# Editing a minibinder against a 3-keto-5-aminohexanoate cleavage protein

The target is a 3-keto-5-aminohexanoate cleavage protein from Alphaproteobacteria, possibly just one domain of it: MTTPSLPRLMIAPNGPRLSKLDHPALPISLDEIIATAQACHAEGADGLHLHLRSERGGHLLDTGLYREALAELHLKIPEIQIQITTESAGLYGPVHQMSVALGVGHKLVMVPLREMLVDNDDRAARAFYETCAERGIAIQHSLYEPSELDLLKELLPQKRFYSQSLQLLYVLGSHTGRVGNKSELSRFVIRASQLGMAPDWGVCSFGVNETRCLTIAHRAGGKLRVGFENNIRHRGGAIARDNADRVAEVIAHAMRQPFPA

The starting design is an 83-residue minibinder: MEADIRNFGIYATLLLDQFVDDDEDLTDEYRRIFDDFLREKGYDDPDEEISFKEMYDLFEEFYERYPDLFDDDRFEEFLDLFR

The predicted pose of the binder on its target:
């Protein structure tokens, strides 16, 4: 069985933190997420980074709700490749995050590396990564600093760390207000190269530089993630109408050039 | 250290794009200048391996030849990634 590769352009339409007060077109309900995914797919997105929300808008990390959402998404938009998150958002611990990742039965799962390393004890994380590998669960490790590549090297067997099927997300900027920038991307790309890695990697970028950062990431051969989880503004500063509007900008500006050979 | 000349071209694009204020045509122009520089130095096989030390030395020489393309502090910051 082959590990599915990352989508070329994944929509991250809501994340765990924003509300409709931040943007009225932020999808909260499953019906809104489905409609958003359909609109973004029509604009050219081939992946969905899925966060579930309660009726009150809070971040939910629940195995059963993920299974229900995936069943409906597969029925209503079978063309899109879906990734589920295990991000804690300050509400869940690593035991619960691992339980969700293993329990949903889905093959594409995002796991923040820094959230797996609690109290300097990596035994549970190592066991979790091995179990995922045995079950064919493709973890995309989200990394917030280039030094996390060195940490990942210590946590994975050499064969998986150096594999072309290793999946990474480089997160530029932060949800706390630091705007992502191109120099952060360079540090990730160069560090991975120094380590001899050849991963299947993607980028997301917080704040108004998202299109600029995604443009250079695409030129560097990376996969792209765009959407209201990270940024609601176009490159000129105007607030986007919705997530599909952000996808259209990225298609028009970032993906006009062919991938490097 | 399995980088090749194709990879080096990617790193050059990452460098040069920082100095062109979102002008993709200017990025492409600077990349052609860099590619010509590499060809002059005998690096014209995209599959040829190249070390980080060689890349460092070539970026430094490129900077000395075309200093007007760069801001000194930002160039040095980028070059440090190759040390």
């Amino acid at each position: 069985m082959t590990t599915p590769s990352l989508p070329r352009l994944m929509i991250a339409p809501n994340g765990p933190r924003l509300s409709k007060l931040d943007h009225p077109a932020l999808p909260i309900s499953l019906d809104e997420i489905i409609a958003t995914a359909q609109a973004c797919h029509a604009e050219g997105a081939d992946g969905l980074h899925l966060h579930l929300r309660s009726e009150r808008g809070g971040h939910l990390l629940d195995t059963g709700l993920y299974r229900e959402a995936l069943a409906e998404l597969h029925l209503k938009i079978p063309e899109i490749q879906i990734q589920i998150t295990t991000e804690s958002a300050g509400l869940y611990g690593p035991v619960h995050q691992m339980s969700v990742a293993l329990g949903v039965g889905h093959k594409l799962v995002m796991v923040p590396l820094r959230e797996m390393l609690v109290d300097n004890d990596d035994r549970a994380a190592r066991a979790f990564y091995e179990t995922c590998a045995e079950r064919g669960i493709a973890i995309q490790h989200s990394l917030y600093e280039p030094s996390e590549l060195d940490l990942l090297k210590e946590l994975l067997p050499q064969k998986r760390f150096y594999s072309q099927s290793l999946q990474l997300l480089y997160v530029l900027g932060s949800h706390t207000g630091r705007v992502g920038n191109k120099s952060e991307l360079s540090r990730f790309v160069i560090r991975a190269s120094q380590l001899g890695m050849a991963p299947d990697w993607g980028v997301c970028s917080f704040g108004v530089n998202e299109t600029r950062c995604l443009t250079i990431a695409h030129r560097a051969g990376g996969k792209l993630r765009v959407g209201f989880e990270n940024n609601i503004r176009h490159r000129g500063g105007a607030i986007a109408r919705d997530n599909a509007d952000r996808v259209a900008e990225v298609i028009a500006h970032a993906m006009r050039q062919p991938f490097p050979a | 250290m399995e980088a090749d000349i194709r990879n080096f071209g990617i790193y050059a694009t990452l460098l040069l794009d920082q100095f062109v204020d979102d002008d993709e045509d200017l990025t492409d122009e600077y990349r052609r200048i860099f590619d010509d520089f590499l060809r002059e130095k005998g690096y014209d096989d995209p599959d040829e391996e190249i070390s980080f030390k060689e890349m460092y030395d070539l970026f430094e020489e490129f900077y000395e030849r075309y200093p007007d393309l760069f801001d000194d502090d930002r160039f040095e910051e980028f070059l440090d990634l190759f040390r």

The site is mostly helical. One stretch of the target runs from Lys182 to Gln194 and includes Ser186, Val189, Ile190 and Ser193. Another supplies Arg212, Ile216, Arg219 and Ala220, and a loop adds Arg235. Every structure and change in binding described here is computed, not measured.

Each mutant is made from the running best and compared with it. Edited residues always belong to the binder.

## Asp17→Ser/Asp22→Asn/Phe52→Asp

Asp17, in helix 1, forms a salt bridge with the target's Lys182, while the loop residue Asp22 pairs with Lys182, Arg212 and Arg235. Phe52, in helix 3, rests against Ser193 and Gln194. Suppose we introduce these edits: what happens to binding?

Result: Predicted binding decreases sharply, and the starting design stays.

The binder shifts. Ser17 and Asn22 make backbone hydrogen bonds but no salt bridges, and Asp52 has no lasting contact. Losing charge pairing and aromatic packing together probably explains the drop.

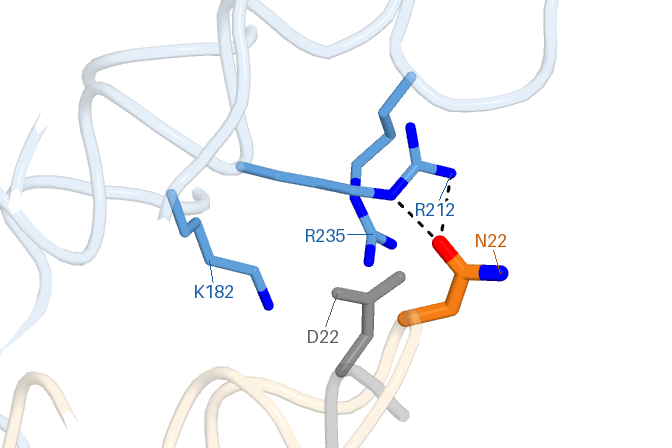
Asp22→Asn near Lys182, Arg212 and Arg235, with the old side chain gray, the new one orange and target residues blue. Here and below, any dashes link polar atoms that lie close in one sampled model; the discussion ignores those that don't recur across predictions.

## Ile10→Val/Leu14→Phe/Arg83→Met

In helix 1, Ile10 meets the target's Ala220, and Leu14 lies against Val189 and Ile216. The terminal Arg83 grazes Gln194. Is this mutant a stronger binder?

Result: No, it is predicted to be far weaker, and is dropped.

The model cannot place it reliably. Phenylalanine may crowd leucine's space, or valine may fall short of Ala220, but neither edit is tested alone.

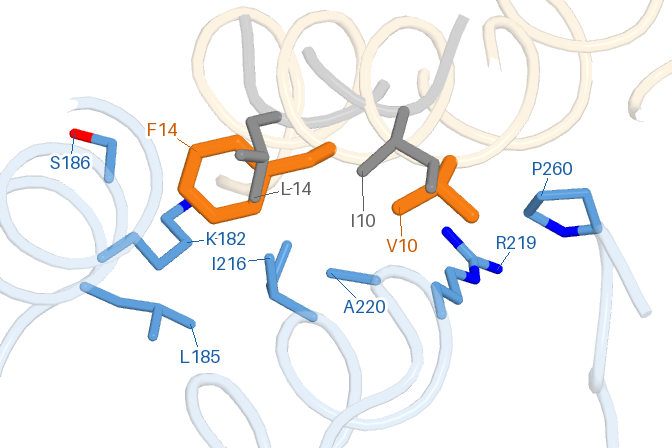
Leu14→Phe and Ile10→Val near Leu185, Ile216 and Ala220.

## Tyr11→Phe/Glu24→Pro/Ile33→Tyr

Tyr11, in helix 1, packs against and hydrogen-bonds to the target's Ser193. In helix 2, Glu24 brushes Thr215, Arg219 and His253, while Ile33 makes no lasting contact. What happens to binding in this mutant?

Result: It likely goes up, and the mutant becomes the running best.

Phe11 gives up the hydrogen bond but packs against both Ile190 and Ser193, and the binder's Leu14 now reaches Ser186. Pro24 hardly meets the target, and Tyr33 stays clear. A nonpolar ring plausibly suits Ile190, though proline could also help by steadying the start of its helix.

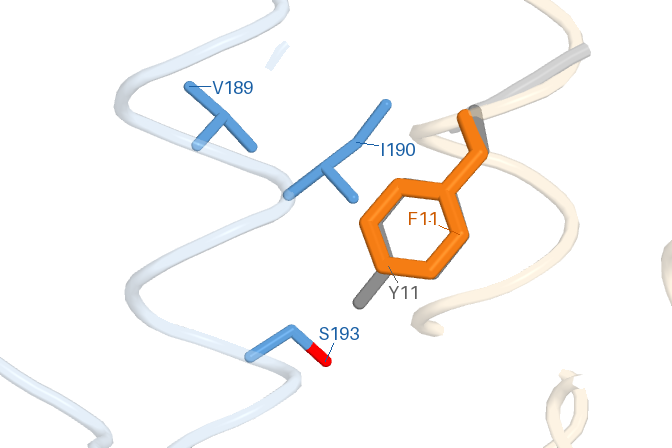
Tyr11→Phe beside Val189, Ile190 and Ser193.

## Asp28→Glu/Phe52→Leu/Phe78→Gln

Asp28, in helix 2, pairs with the target's Arg219. Phe52 lies on Ser193 and Gln194, and Phe78, in helix 4, on Ile190. What do these edits do to the strength of the complex?

Result: They weaken it greatly in the prediction, and are discarded.

No dependable binding position emerges. Glutamate keeps the charge, so the loss of two aromatic rings is a reasonable suspect, especially with polar glutamine facing Ile190.

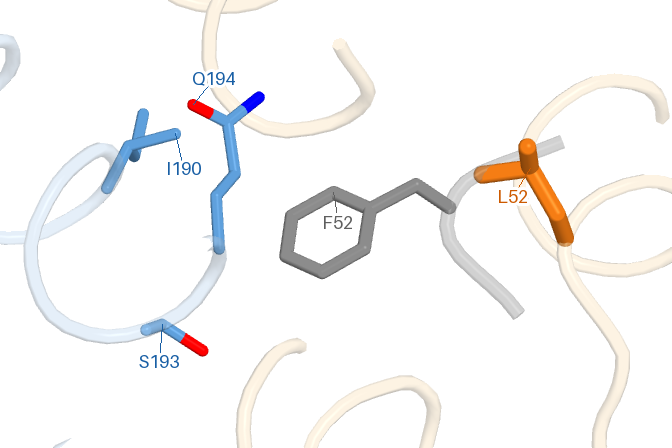
Phe52→Leu near Ile190, Ser193 and Gln194, with the mutant laid onto the earlier design's pose.

## Asn7→Tyr/Ile10→Trp/Asp17→Phe

All three positions lie in helix 1. Asn7 skims the target's Ser193, Ile10 meets Ala220, and Asp17 packs against Ile216 and pairs with Lys182. What is the impact on binding strength?

Result: Predicted strength falls steeply, and the running best stands.

The modelled complex is too uncertain to read. Three large rings may overcrowd this helix face, and phenylalanine cannot replace aspartate's attraction to lysine.

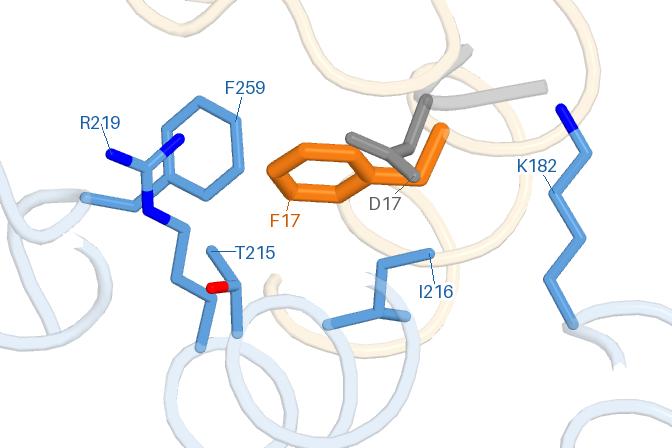
Asp17→Phe near Lys182, Ile216 and Arg219.

## Asn7→Glu/Arg31→Lys

Asn7 only just reaches the target's Ser193, and Arg31, in helix 2, has no stable contact. Are these edits bad news for binding?

Result: No, good news: predicted binding rises, and both edits are carried forward.

Glu7 hydrogen-bonds to Ser193, while Lys31 remains off the interface. Glutamate's longer reach probably lets it engage the hydroxyl, giving this serine a polar partner again. That is the likelier explanation, although the edits are not separated.

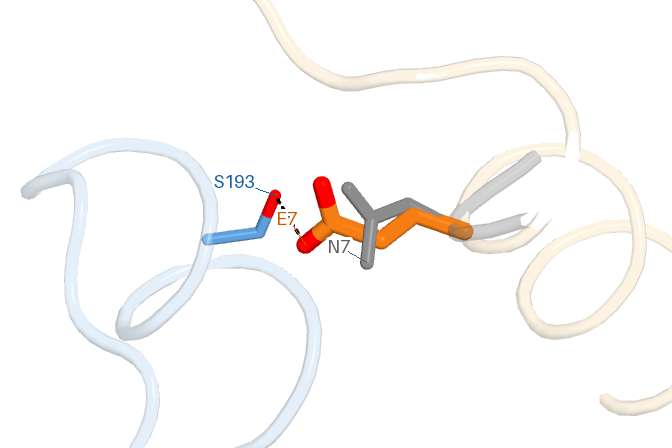
Asn7→Glu beside Ser193.

## Phe19→Met/Asp35→Asn/Phe82→Leu

Phe19, in helix 1, and Asp35, in helix 2, have no regular partners on the target. Phe82, in helix 4, leans on the target's Ile190. If we make these edits, what happens to binding?

Result: Predicted binding increases, making this mutant the running best.

Leu82 keeps the nonpolar contact with Ile190, so a ring seems unnecessary there. Met19 and Asn35 stay off the target, and the binder's Phe11 loses a contact with Val189. These contacts do not explain the gain.

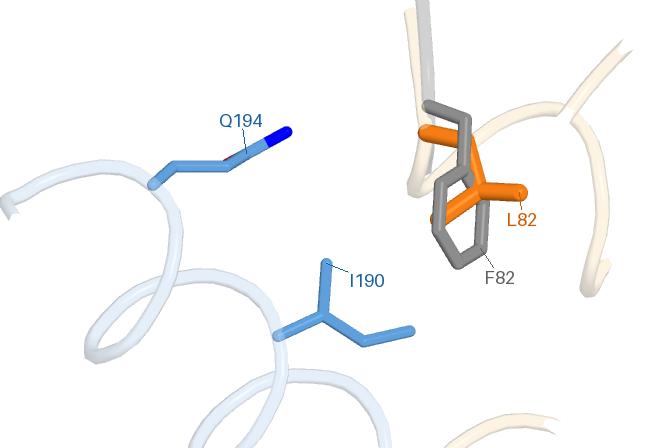
Phe82→Leu near Ile190 and Gln194.

## Gln18→Leu/Glu49→Tyr/Asp68→Glu

Gln18, in helix 1, now hydrogen-bonds to the target's Ser186. Glu49 and Asp68 occupy loops with no lasting target contact. Does this mutant bind more strongly?

Result: No, it is predicted to bind about as well, and is not adopted.

Leu18 trades the hydrogen bond for packing against Lys182, whose long hydrocarbon stem may offer fair compensation. Both loop residues remain uninvolved.

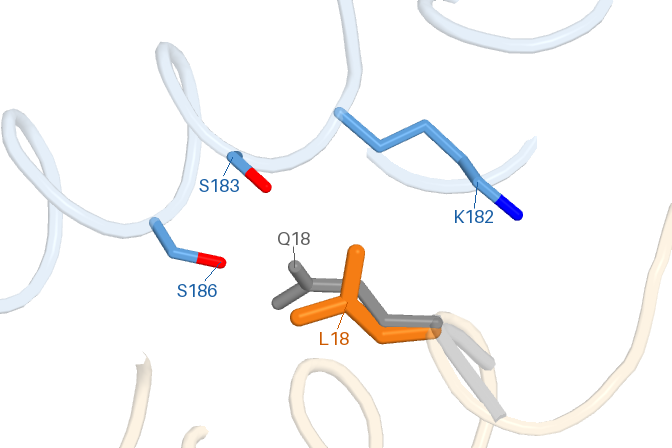
Gln18→Leu near Lys182, Ser183 and Ser186.

## Gln18→His/Asp22→Tyr/Asp28→Trp

Gln18 bonds to the target's Ser186, Asp22 forms salt bridges with Arg212 and Arg235, and Asp28 forms one with Arg219. How does binding respond?

Result: It likely goes far down, and the edits are left behind.

His18 makes only glancing contact, Tyr22 rests on Arg212, and Trp28 lies against Phe259 and Pro260. The binder's Asp17 switches from Lys182 to Arg219, and Leu14 leaves Ile216. The new packing apparently cannot make up for the lost salt bridges and the rearrangement.

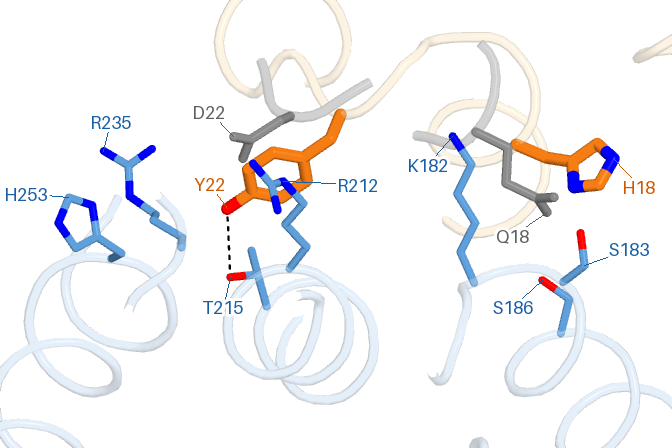
Asp22→Tyr and Gln18→His near Ser186, Arg212 and Arg235.

## Glu2→Met/Asp25→Asn/Leu81→Met

Glu2, near the N-terminus, and Asp25, in helix 2, make no lasting contact. Leu81, in helix 4, covers the target's Ser186, Arg187 and Ile190, with a backbone hydrogen bond to Gln194. What do these edits do to the complex's strength?

Result: Nothing notable in the prediction, so the running best stays.

Met81 keeps leucine's contacts and adds Ser183, while the binder's Glu77 gains bonds to Ser183 and Arg187. Met2 and Asn25 stay clear. Methionine seems to do leucine's job, and the extra contacts bring no evident benefit.

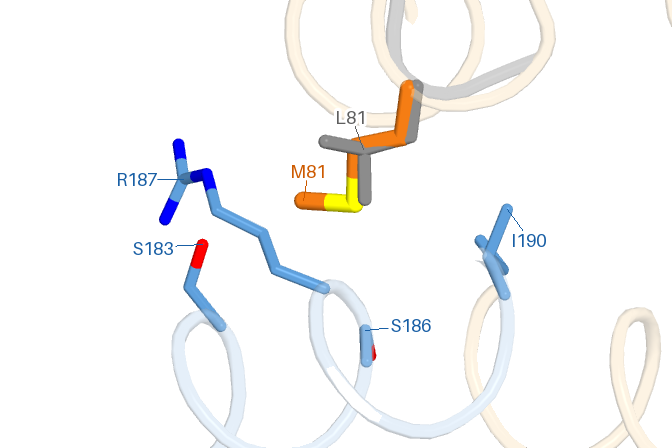
Leu81→Met among Ser183, Ser186, Arg187 and Ile190.

## Glu2→Asp/Thr13→Val/Leu81→Met

Glu2 is off the interface, Thr13 in helix 1 lightly touches the target's Ile216 and Arg219, and Leu81 covers the patch around Ile190. How is binding strength affected?

Result: Predicted strength is essentially unaffected, and the mutant is set aside.

Val13 packs against Arg219, Met81 again reaches Ser183, and the binder's Glu77 pairs with Arg187. Asp2 stays clear, and Asp17 loses its backbone hydrogen bond to Lys182. Similar-sized replacements probably leave the fit much as it was.

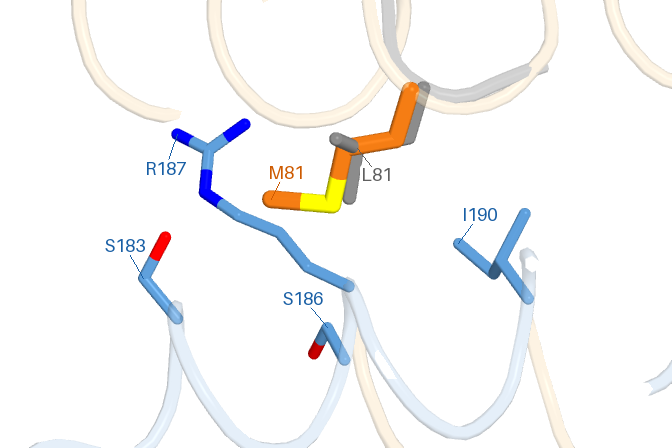
Leu81→Met with Ser183, Ser186, Arg187 and Ile190.

## Gly9→Lys/Gln18→Leu

Gly9, in helix 1, has no regular contact, while Gln18 hydrogen-bonds to the target's Ser186. Is this pair bad news for binding?

Result: No, the prediction is neutral, and neither edit is kept.

Lys9 finds no partner, and Leu18 again lies against Lys182. Seeing this exchange with different accompanying edits suggests the bond to Ser186 is replaceable.

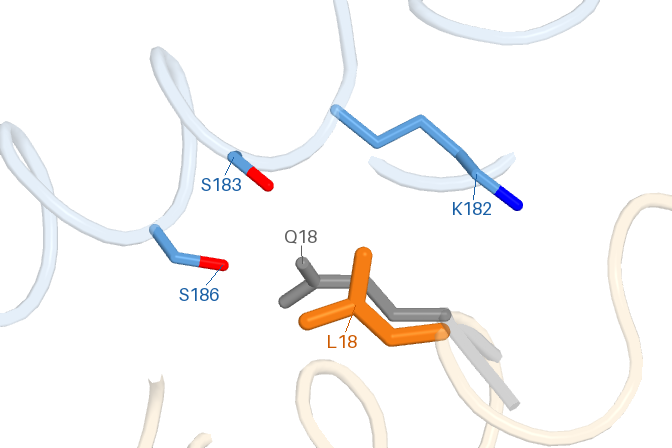
Gln18→Leu beside Lys182, Ser183 and Ser186.

## Gln18→Arg/Leu81→Lys

Gln18 and Leu81 both meet the target's Ser186, and Leu81 also touches Arg187 and Ile190. With these edits introduced, what happens to binding?

Result: Predicted binding decreases greatly, and the running best remains.

The model finds no convincing placement. Both edits put positive charge near Lys182 or Arg187, so repulsion is plausible. Lysine is also a poorer partner for Ile190 than leucine or methionine.

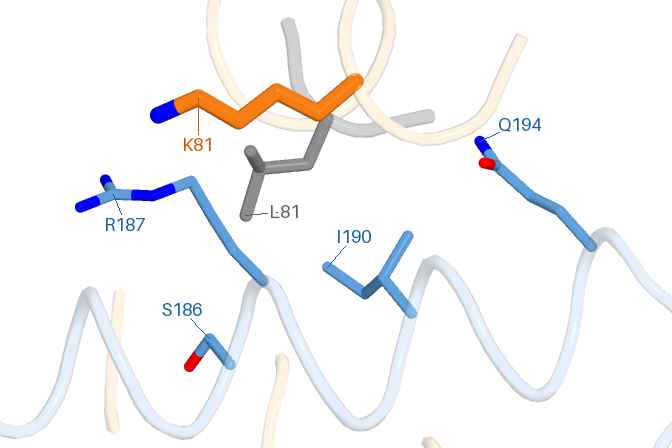
Leu81→Lys near Ser186, Arg187, Ile190 and Gln194.

## Ile10→Met/Asp22→Glu/Arg83→Val

Ile10 sits against the target's Ala220, Asp22 pairs with Arg212 and Arg235, and Arg83 grazes Gln194. Is this mutant a stronger binder?

Result: No, it is predicted to be weaker, and is not kept.

Met10 adds a contact with Val189, Glu22 retains both salt bridges, and Val83 still grazes Gln194. The binder's Asp17 loses its backbone hydrogen bond to Lys182, but that also happened in a neutral mutant. The contacts leave this decline unexplained.

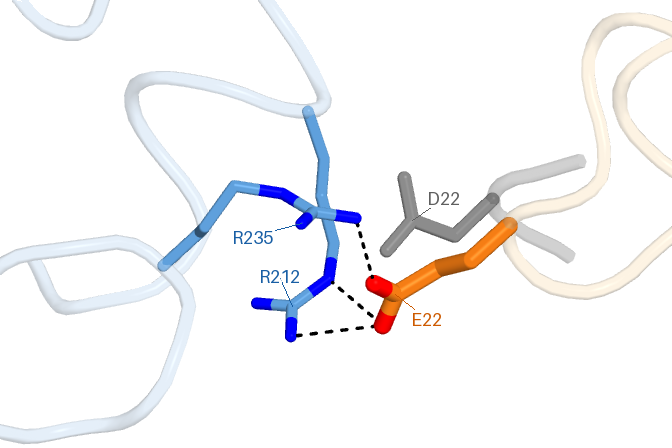
Asp22→Glu beside Arg212 and Arg235.

## What this target wants

The overall best design carries Asn7→Glu/Tyr11→Phe/Phe19→Met/Glu24→Pro/Arg31→Lys/Ile33→Tyr/Asp35→Asn/Phe82→Leu. It is predicted to bind far better than the start, with a confidently modelled interface.

Its sequence is: MEADIREFGIFATLLLDQMVDDDPDLTDEYKRYFNDFLREKGYDDPDEEISFKEMYDLFEEFYERYPDLFDDDRFEEFLDLLR

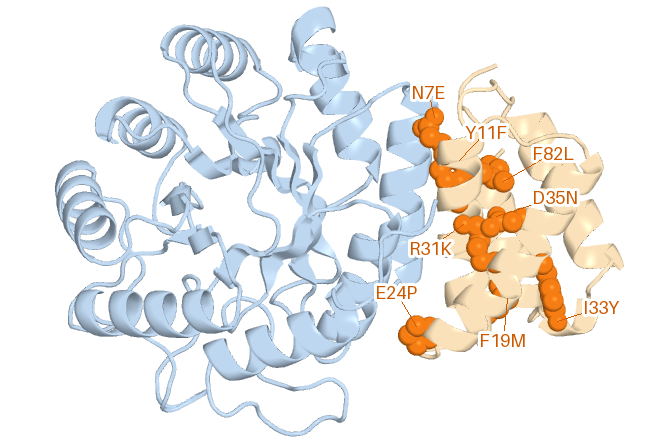
The whole final complex, with the target pale blue, the binder pale orange and side chains that differ from the start as orange spheres.

Because edits came in groups, advice on single positions is inference. The predictions favor a nonpolar centre on the binder: Ile10 against the target's Ala220, Leu14 against Val189 and Ile216, and Phe11, Phe78, Leu81 and Leu82 around Ile190. Phe52 covers Ser193 and Gln194. Methionine appears acceptable at binder position 81, as does leucine in place of Gln18.

Around that centre, they favor short acids facing the target's positive charges: Asp17 for Lys182, Asp22 for Arg212 and Arg235, and Asp28 for Arg219. Glu7 supplies a hydrogen bond to Ser193.

They argue against removing those aspartates, putting large rings at binder positions 10 or 14, giving up the rings at 52 and 78, or adding positive charge at 18 and 81.